The binder covers a mostly helical surface on a glutaredoxin domain-containing protein from Pentapetalae, where nonpolar side chains lie among polar and charged ones. It is a minibinder of 84 residues.

Target sequence: MDRVAKLASQKAVVIFSKSSCCMCHAIKRLFYEQGVSPAIYELDEDARGKEMEWALTRLGCKPPVPAVFIGGKFVGSANTILTLQLNGSLKNLLKNAGAIWL

Starting binder: SSSSDGEENARIIIKILKDQFEGADDMSEDELKEFKDFLETVIKIVEKKENRGSEAWRELLSIAKAILKDIEKLIAEKAKAKSS

Backbone model:
């Protein structure tokens, strides 16, 4: 059973993170600036964290954190999220998942 | 000017970069390398835009490049300190 898949389906935006990760902090801040409160799962604080990190790598998430899921679907790591933010598409994804209104 | 969403998107990134840079002196070498990768990603994305003409986009590029220069110096300084 894939713990990542189970957790990723529980909220409109889910971020797998490490509490020691600078890039993860930047991406969490980005969502907070959009008015979104994602579900955050800190792999370095979870007993199954290494298992989840490997699962994220198998999904193609490079690096494996931050890993962002929107509407239960894997979107990408920091590069993908920054690209979507800067081209304006991130707001549309968030609206479609019901995470924001405008 | 251009789309207000596009300018706001760039200004959010500028704010994040400046806030993270304020803590750079306290970052470990690994943290600095992660920040360097983040900065390079921002620069790459902004440079691929076909000059949208937005002041915020030009400011973002300028700030990211300036910070990257400083971060590279900090990485070199920390690498030197470890080998001494």
């Amino acid at each position: 059973m894939d713990r990542v898949a189970k957790l990723a389906s529980q909220k409109a935006v889910v971020i797998f993170s490490k509490s020691s990760c600078c890039m993860c902090h930047a991406i969490k801040r980005l969502f907070y600036e959009q008015g979104v409160s994602p579900a955050i799962y800190e792999l370095d604080e979870d007993a199954r964290g290494k298992e989840m990190e490997w699962a994220l790598t198998r999904l193609g998430c490079k690096p494996p954190v931050p890993a962002v899921f929107i509407g239960g679907k894997f979107v990408g790591s920091a590069n993908t999220i920054l690209t979507l933010q800067l081209n304006g598409s991130l707001k549309n994804l968030l609206k479609n998942a019901g995470a924001i209104w405008l | 000017s251009s789309s207000s969403d596009g300018e706001e998107n760039a200004r959010i990134i500028i704010k994040i970069l400046k806030d993270q840079f304020e803590g750079a002196d306290d970052m470990s070498e690994d943290e600095l390398k992660e920040f360097k990768d983040f900065l390079e990603t921002v620069i790459k994305i902004v440079e691929k835009k076909e000059n949208r003409g937005s002041e915020a986009w030009r400011e973002l590029l300028s700030i990211a490049k300036a910070i990257l220069k400083d971060i590279e110096k900090l990485i070199a300084e920390k690498a030197k300190a470890k080998s001494s």

All structures here are modelled, and every verdict on binding is a prediction drawn from them, not a measurement. Each mutant is made from, and compared with, the baseline: the best design so far.

Problem: What do Q20H/L60Q, in the binder's first and third helices, do to the starting design?

Solution: The pair is predicted to be harmful and is dropped. Binder H20 keeps glutamine's hydrogen bond to the backbone of target C22, while its packing shifts from target A26 to C22 and M23. Binder Q60 loses a faint contact with target L86, and the salt bridge from binder K15 to target E33 disappears. Either swap could be responsible.

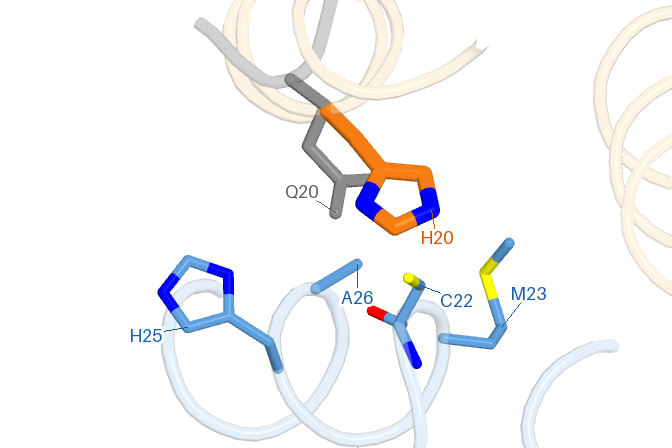
Q20H near target C22, M23, H25 and A26, with the old side chain gray, the new one orange and target residues blue. These views use one predicted model apiece and draw its polar contacts as dashes; some don't hold up in repeat predictions, and the text doesn't count them.

Problem: How does N9Y, in the first helix, fare?

Solution: It is predicted to be harmless but no gain, so the baseline stays. Asparagine's hydrogen bonds to target Q85 give way to tyrosine packing against target G88 and K91, perhaps an even trade.

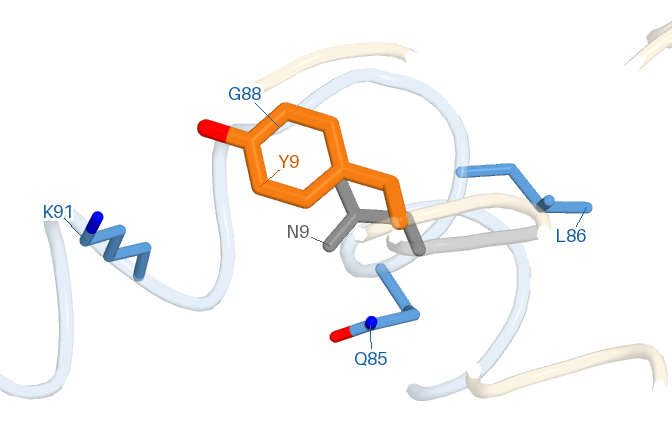
N9Y beside target Q85, L86, G88 and K91.

Problem: What follows from E8S, which removes a charge from the first helix?

Solution: The prediction is neutral, and the swap is not kept. Neither side chain has a lasting contact with the target, which probably explains the indifference.

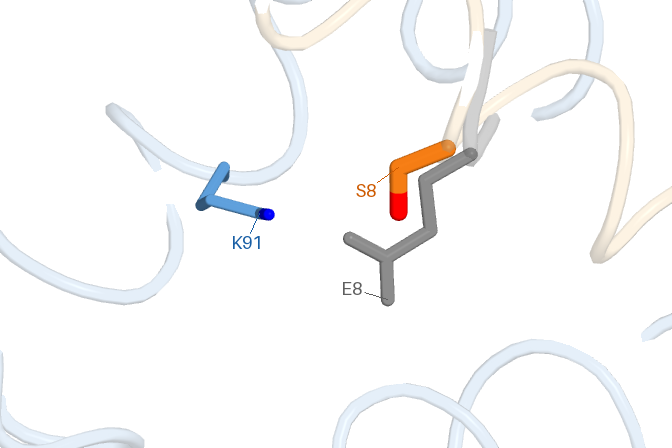
E8S with target K91.

Problem: What is the effect of I12V/V46R, in the first and second helices?

Solution: These swaps are predicted to be harmless, leaving the baseline in place. Binder V12 still reaches target E33, as isoleucine does, and position 46 makes no steady contact before or after.

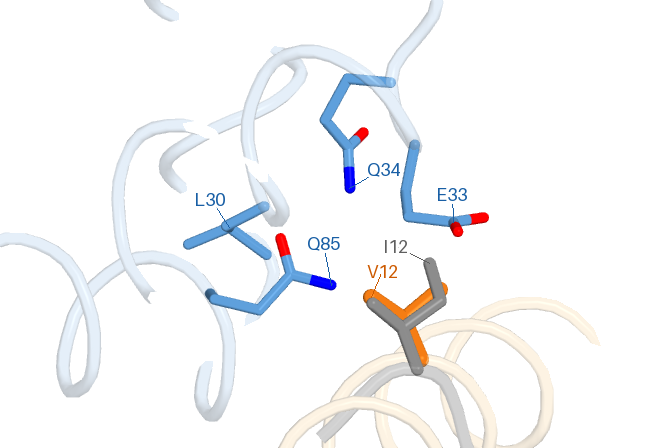
I12V near target L30, E33, Q34 and Q85.

Problem: How does E34Q/I45V, both in the second helix, compare?

Solution: Predicted to be very helpful, this mutant becomes the baseline. Binder I45 lies against target L82, T83 and L86, whereas the smaller V45 rests on L86. Position 34 only grazes the target either way, and binder M27 gains contact with target C22. Less bulk or the lost charge may let the helix settle better, but the contacts do not explain so large a gain.

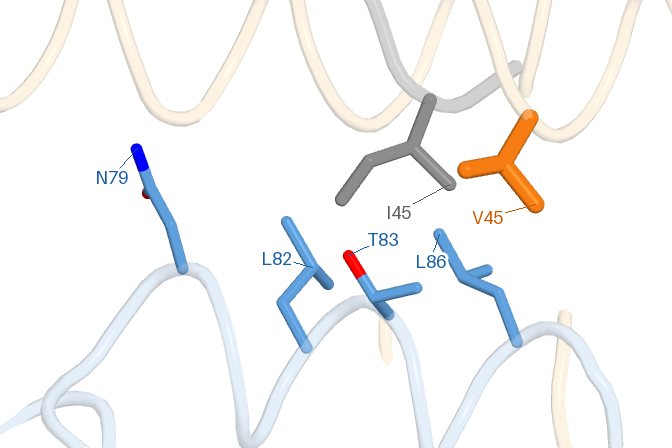
I45V among target N79, L82, T83 and L86.

Problem: What happens with I12K/K15Q/M27W, in the first helix and the following loop?

Solution: The combination is predicted to be very harmful and is discarded. Binder K12 loses isoleucine's packing against target E33, and neutral Q15 cannot keep the salt bridge to it. Binder W27 still meets target C22. A loosened hold on target E33 is a plausible cause, though no swap is isolated.

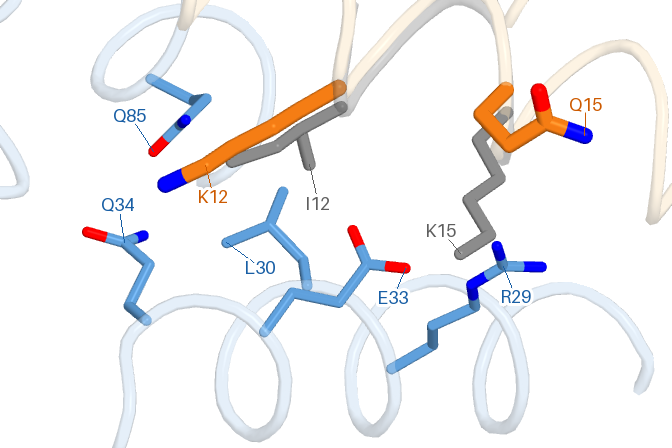
I12K and K15Q facing target R29, L30, E33, Q34 and Q85.

Problem: What do the neighboring swaps D37H/F38R do in the second helix?

Solution: They are predicted to do great harm, so the baseline holds. Binder F38 sits against nonpolar target M23, A78 and L82. Arginine loses A78 and hydrogen-bonds to target N79, probably too little reward for bringing a charge into greasy surroundings. Binder position 37 only brushes N79 in both designs.

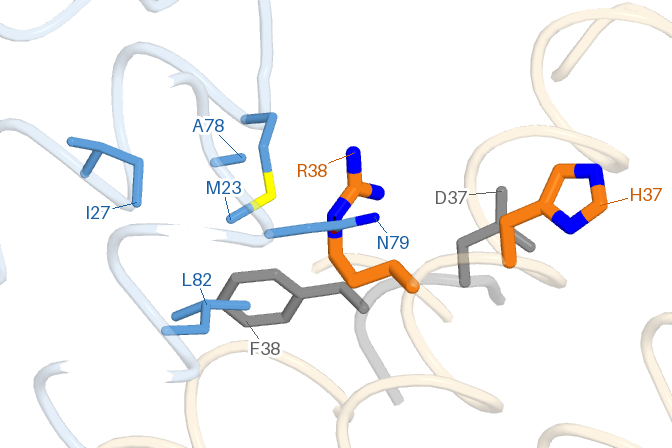
F38R and D37H with target M23, I27, A78, N79 and L82.

Problem: And F38Y alone, which adds a hydroxyl to the ring?

Solution: This too is predicted to be very harmful, and phenylalanine stays. Tyrosine retains target M23 and L82 but loses A78. The site seems to have little tolerance for a polar group, which is costly to remove from water.

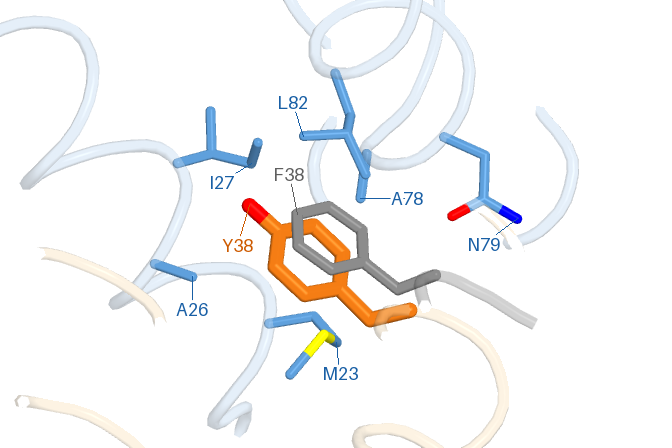
F38Y among target M23, A26, I27, A78, N79 and L82.

Problem: Where does N9D/E31L, in the first and second helices, leave the design?

Solution: The pair is predicted to be very harmful and is set aside. Binder D9 packs against target Q85, which asparagine only skims in this baseline, while L31 gives up light contacts with target S20 and C22. Binder M27 also loses target C22, and binder F38 loses target A78. Those indirect losses may matter, but cannot be assigned to either swap.

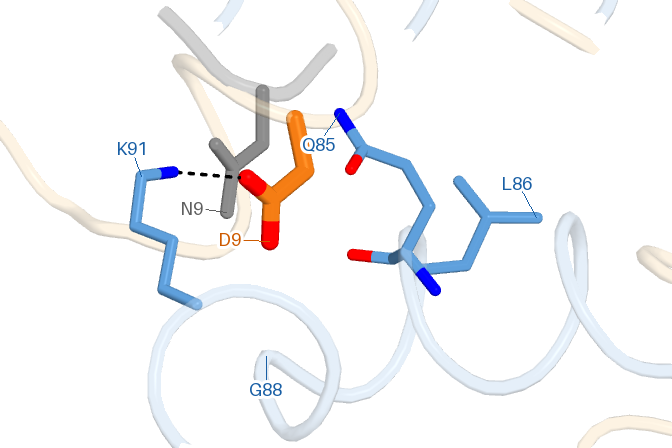
N9D beside target Q85, L86, G88 and K91.

Problem: What comes of Q20M/F38K, in the same two helices?

Solution: The predicted effect is very harmful, and neither swap is kept. Binder M20 trades the hydrogen bond to target C22 for packing against target M23. Binder K38 reaches all of phenylalanine's partners, but carries a charge. Given the result for F38Y, polarity at 38 is the likelier culprit.

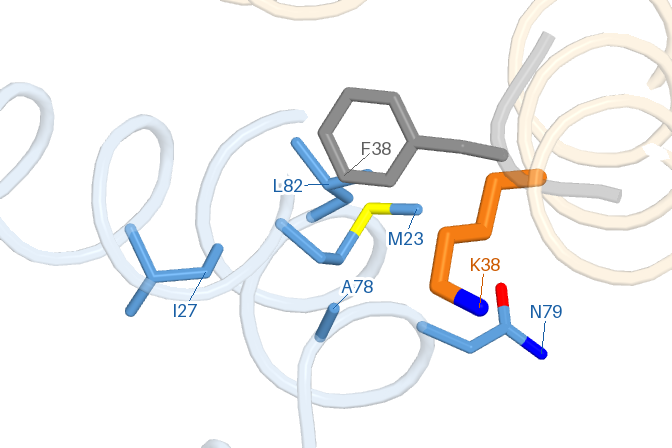
F38K with target M23, I27, A78, N79 and L82.

Problem: How does D37S/K49E, in the second helix and the loop after it, turn out?

Solution: It is predicted to be helpful and becomes the baseline. Binder S37 hydrogen-bonds to target N79, which aspartate hardly reaches, and binder T41 gains a bond to the same amide. Position 49 merely shifts a glancing contact from target L86 to N87. The new bonds are a likely explanation, although the charge changes could contribute.

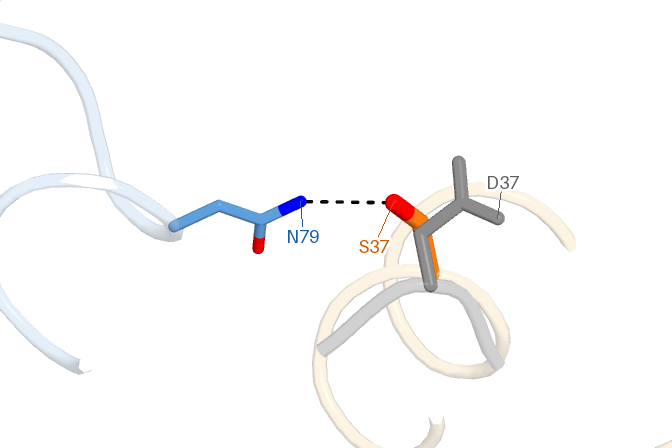
D37S next to target N79.

Problem: What about K15Y/M27I/Q34M, running from the first helix to the second?

Solution: These swaps are predicted to be harmful and are not carried forward. Binder Y15 forfeits the salt bridge to target E33, while I27 keeps contact with target C22 and binder M34 remains marginal. The bridge may be the cost, but binder Q20 also loses its hydrogen bond to target C22.

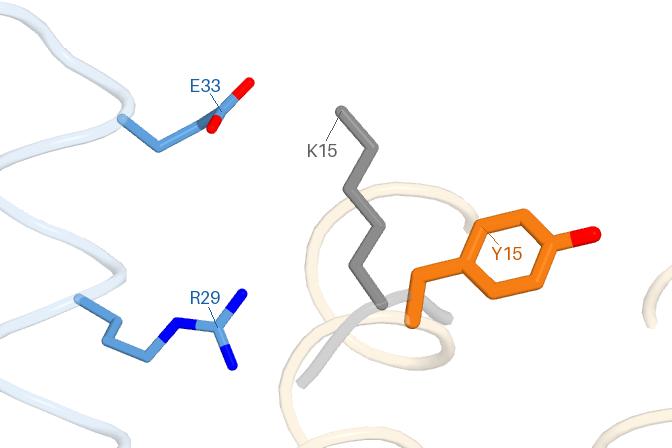
K15Y near target R29 and E33.

Problem: What does N9R do in the first helix?

Solution: Arginine is predicted to be helpful and joins the baseline. It preserves asparagine's hydrogen bond to the backbone of target Q85, adds one to the backbone of target L86, and packs against G88 beyond. Binder D5 also gains a salt bridge with target K91. A long hydrogen-bond donor probably suits the carbonyls at this helix end better than tyrosine or aspartate does.

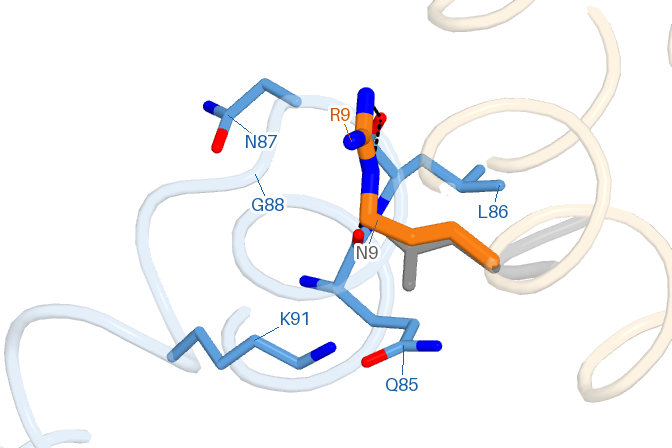
N9R alongside target Q85, L86, N87, G88 and K91.

Problem: How does the design respond to L60R, in the third helix?

Solution: The swap is predicted to be very harmful, so leucine remains. Only a faint contact with target L86 is lost, too little to explain the result. Leucine may support the binder's own fold, which would also fit the earlier mutant containing L60Q.

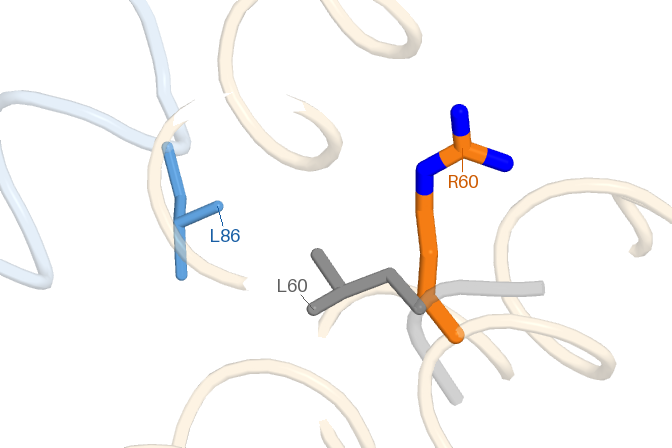
L60R with target L86.

Problem: What changes with V42L, a larger side chain in the second helix?

Solution: It is predicted to be harmless, without displacing the baseline. Both side chains lie against target L82, and contacts gained and lost elsewhere may cancel.

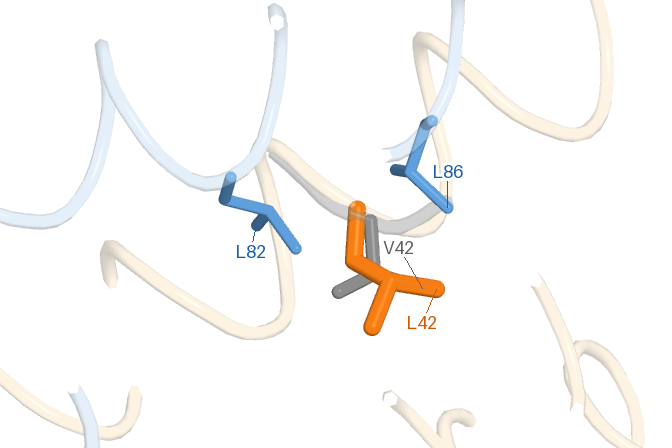
V42L near target L82 and L86.

Problem: How does I13V/Q20L/V42A, across the first two helices, perform?

Solution: Together the swaps are predicted to be helpful, and all are kept. Binder L20 exchanges glutamine's hydrogen bond for broader packing across target C22, M23 and A26. Binder V13 keeps target L82 and L86 but loses Q85, and binder A42 draws back from L82. Binder F38 now reaches target I27. Smaller side chains may allow a closer fit, though no single swap can take the credit.

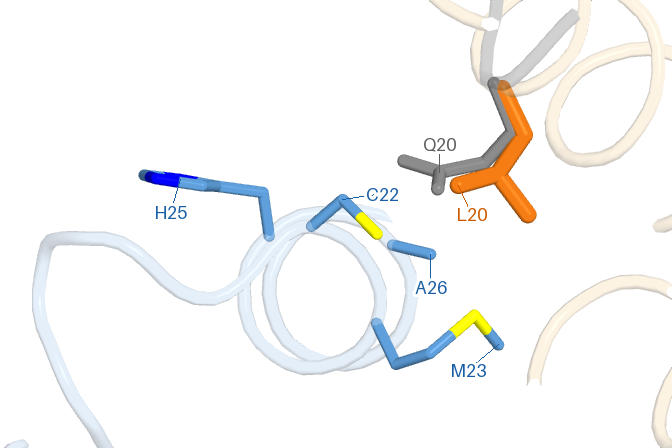
Q20L beside target C22, M23, H25 and A26.

This last mutant is the best overall. It carries N9R/I13V/Q20L/E34Q/D37S/V42A/I45V/K49E, has a confidently modelled interface and is predicted to bind far better than the start.

Final binder: SSSSDGEERARIVIKILKDLFEGADDMSEDELKQFKSFLETAIKVVEKEENRGSEAWRELLSIAKAILKDIEKLIAEKAKAKSS

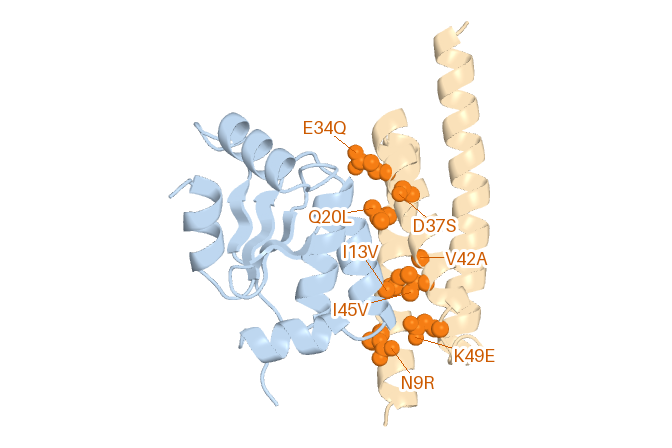
The final complex, with the target pale blue, the binder pale orange and side chains that differ from the start as orange spheres.

The predictions favor a nonpolar center: phenylalanine at binder position 38 against target M23, I27, A78 and L82, with binder I16 and L20 covering the helix around target A26. Compact nonpolar residues at 13, 42 and 45 suit the stretch around target L82 and L86, although these arrive in combinations and 42 also accepts leucine.

Around that center, they favor matched polar partners: arginine at 9 for the backbone of target Q85 and L86, hydroxyls at 37 and 41 for target N79, lysine at 15 for target E33, and the unchanged aspartates at 5 and 19 for target K91 and R29. They argue against polar or charged groups at 38 and 60 and, less certainly, against giving up the salt bridge at 15.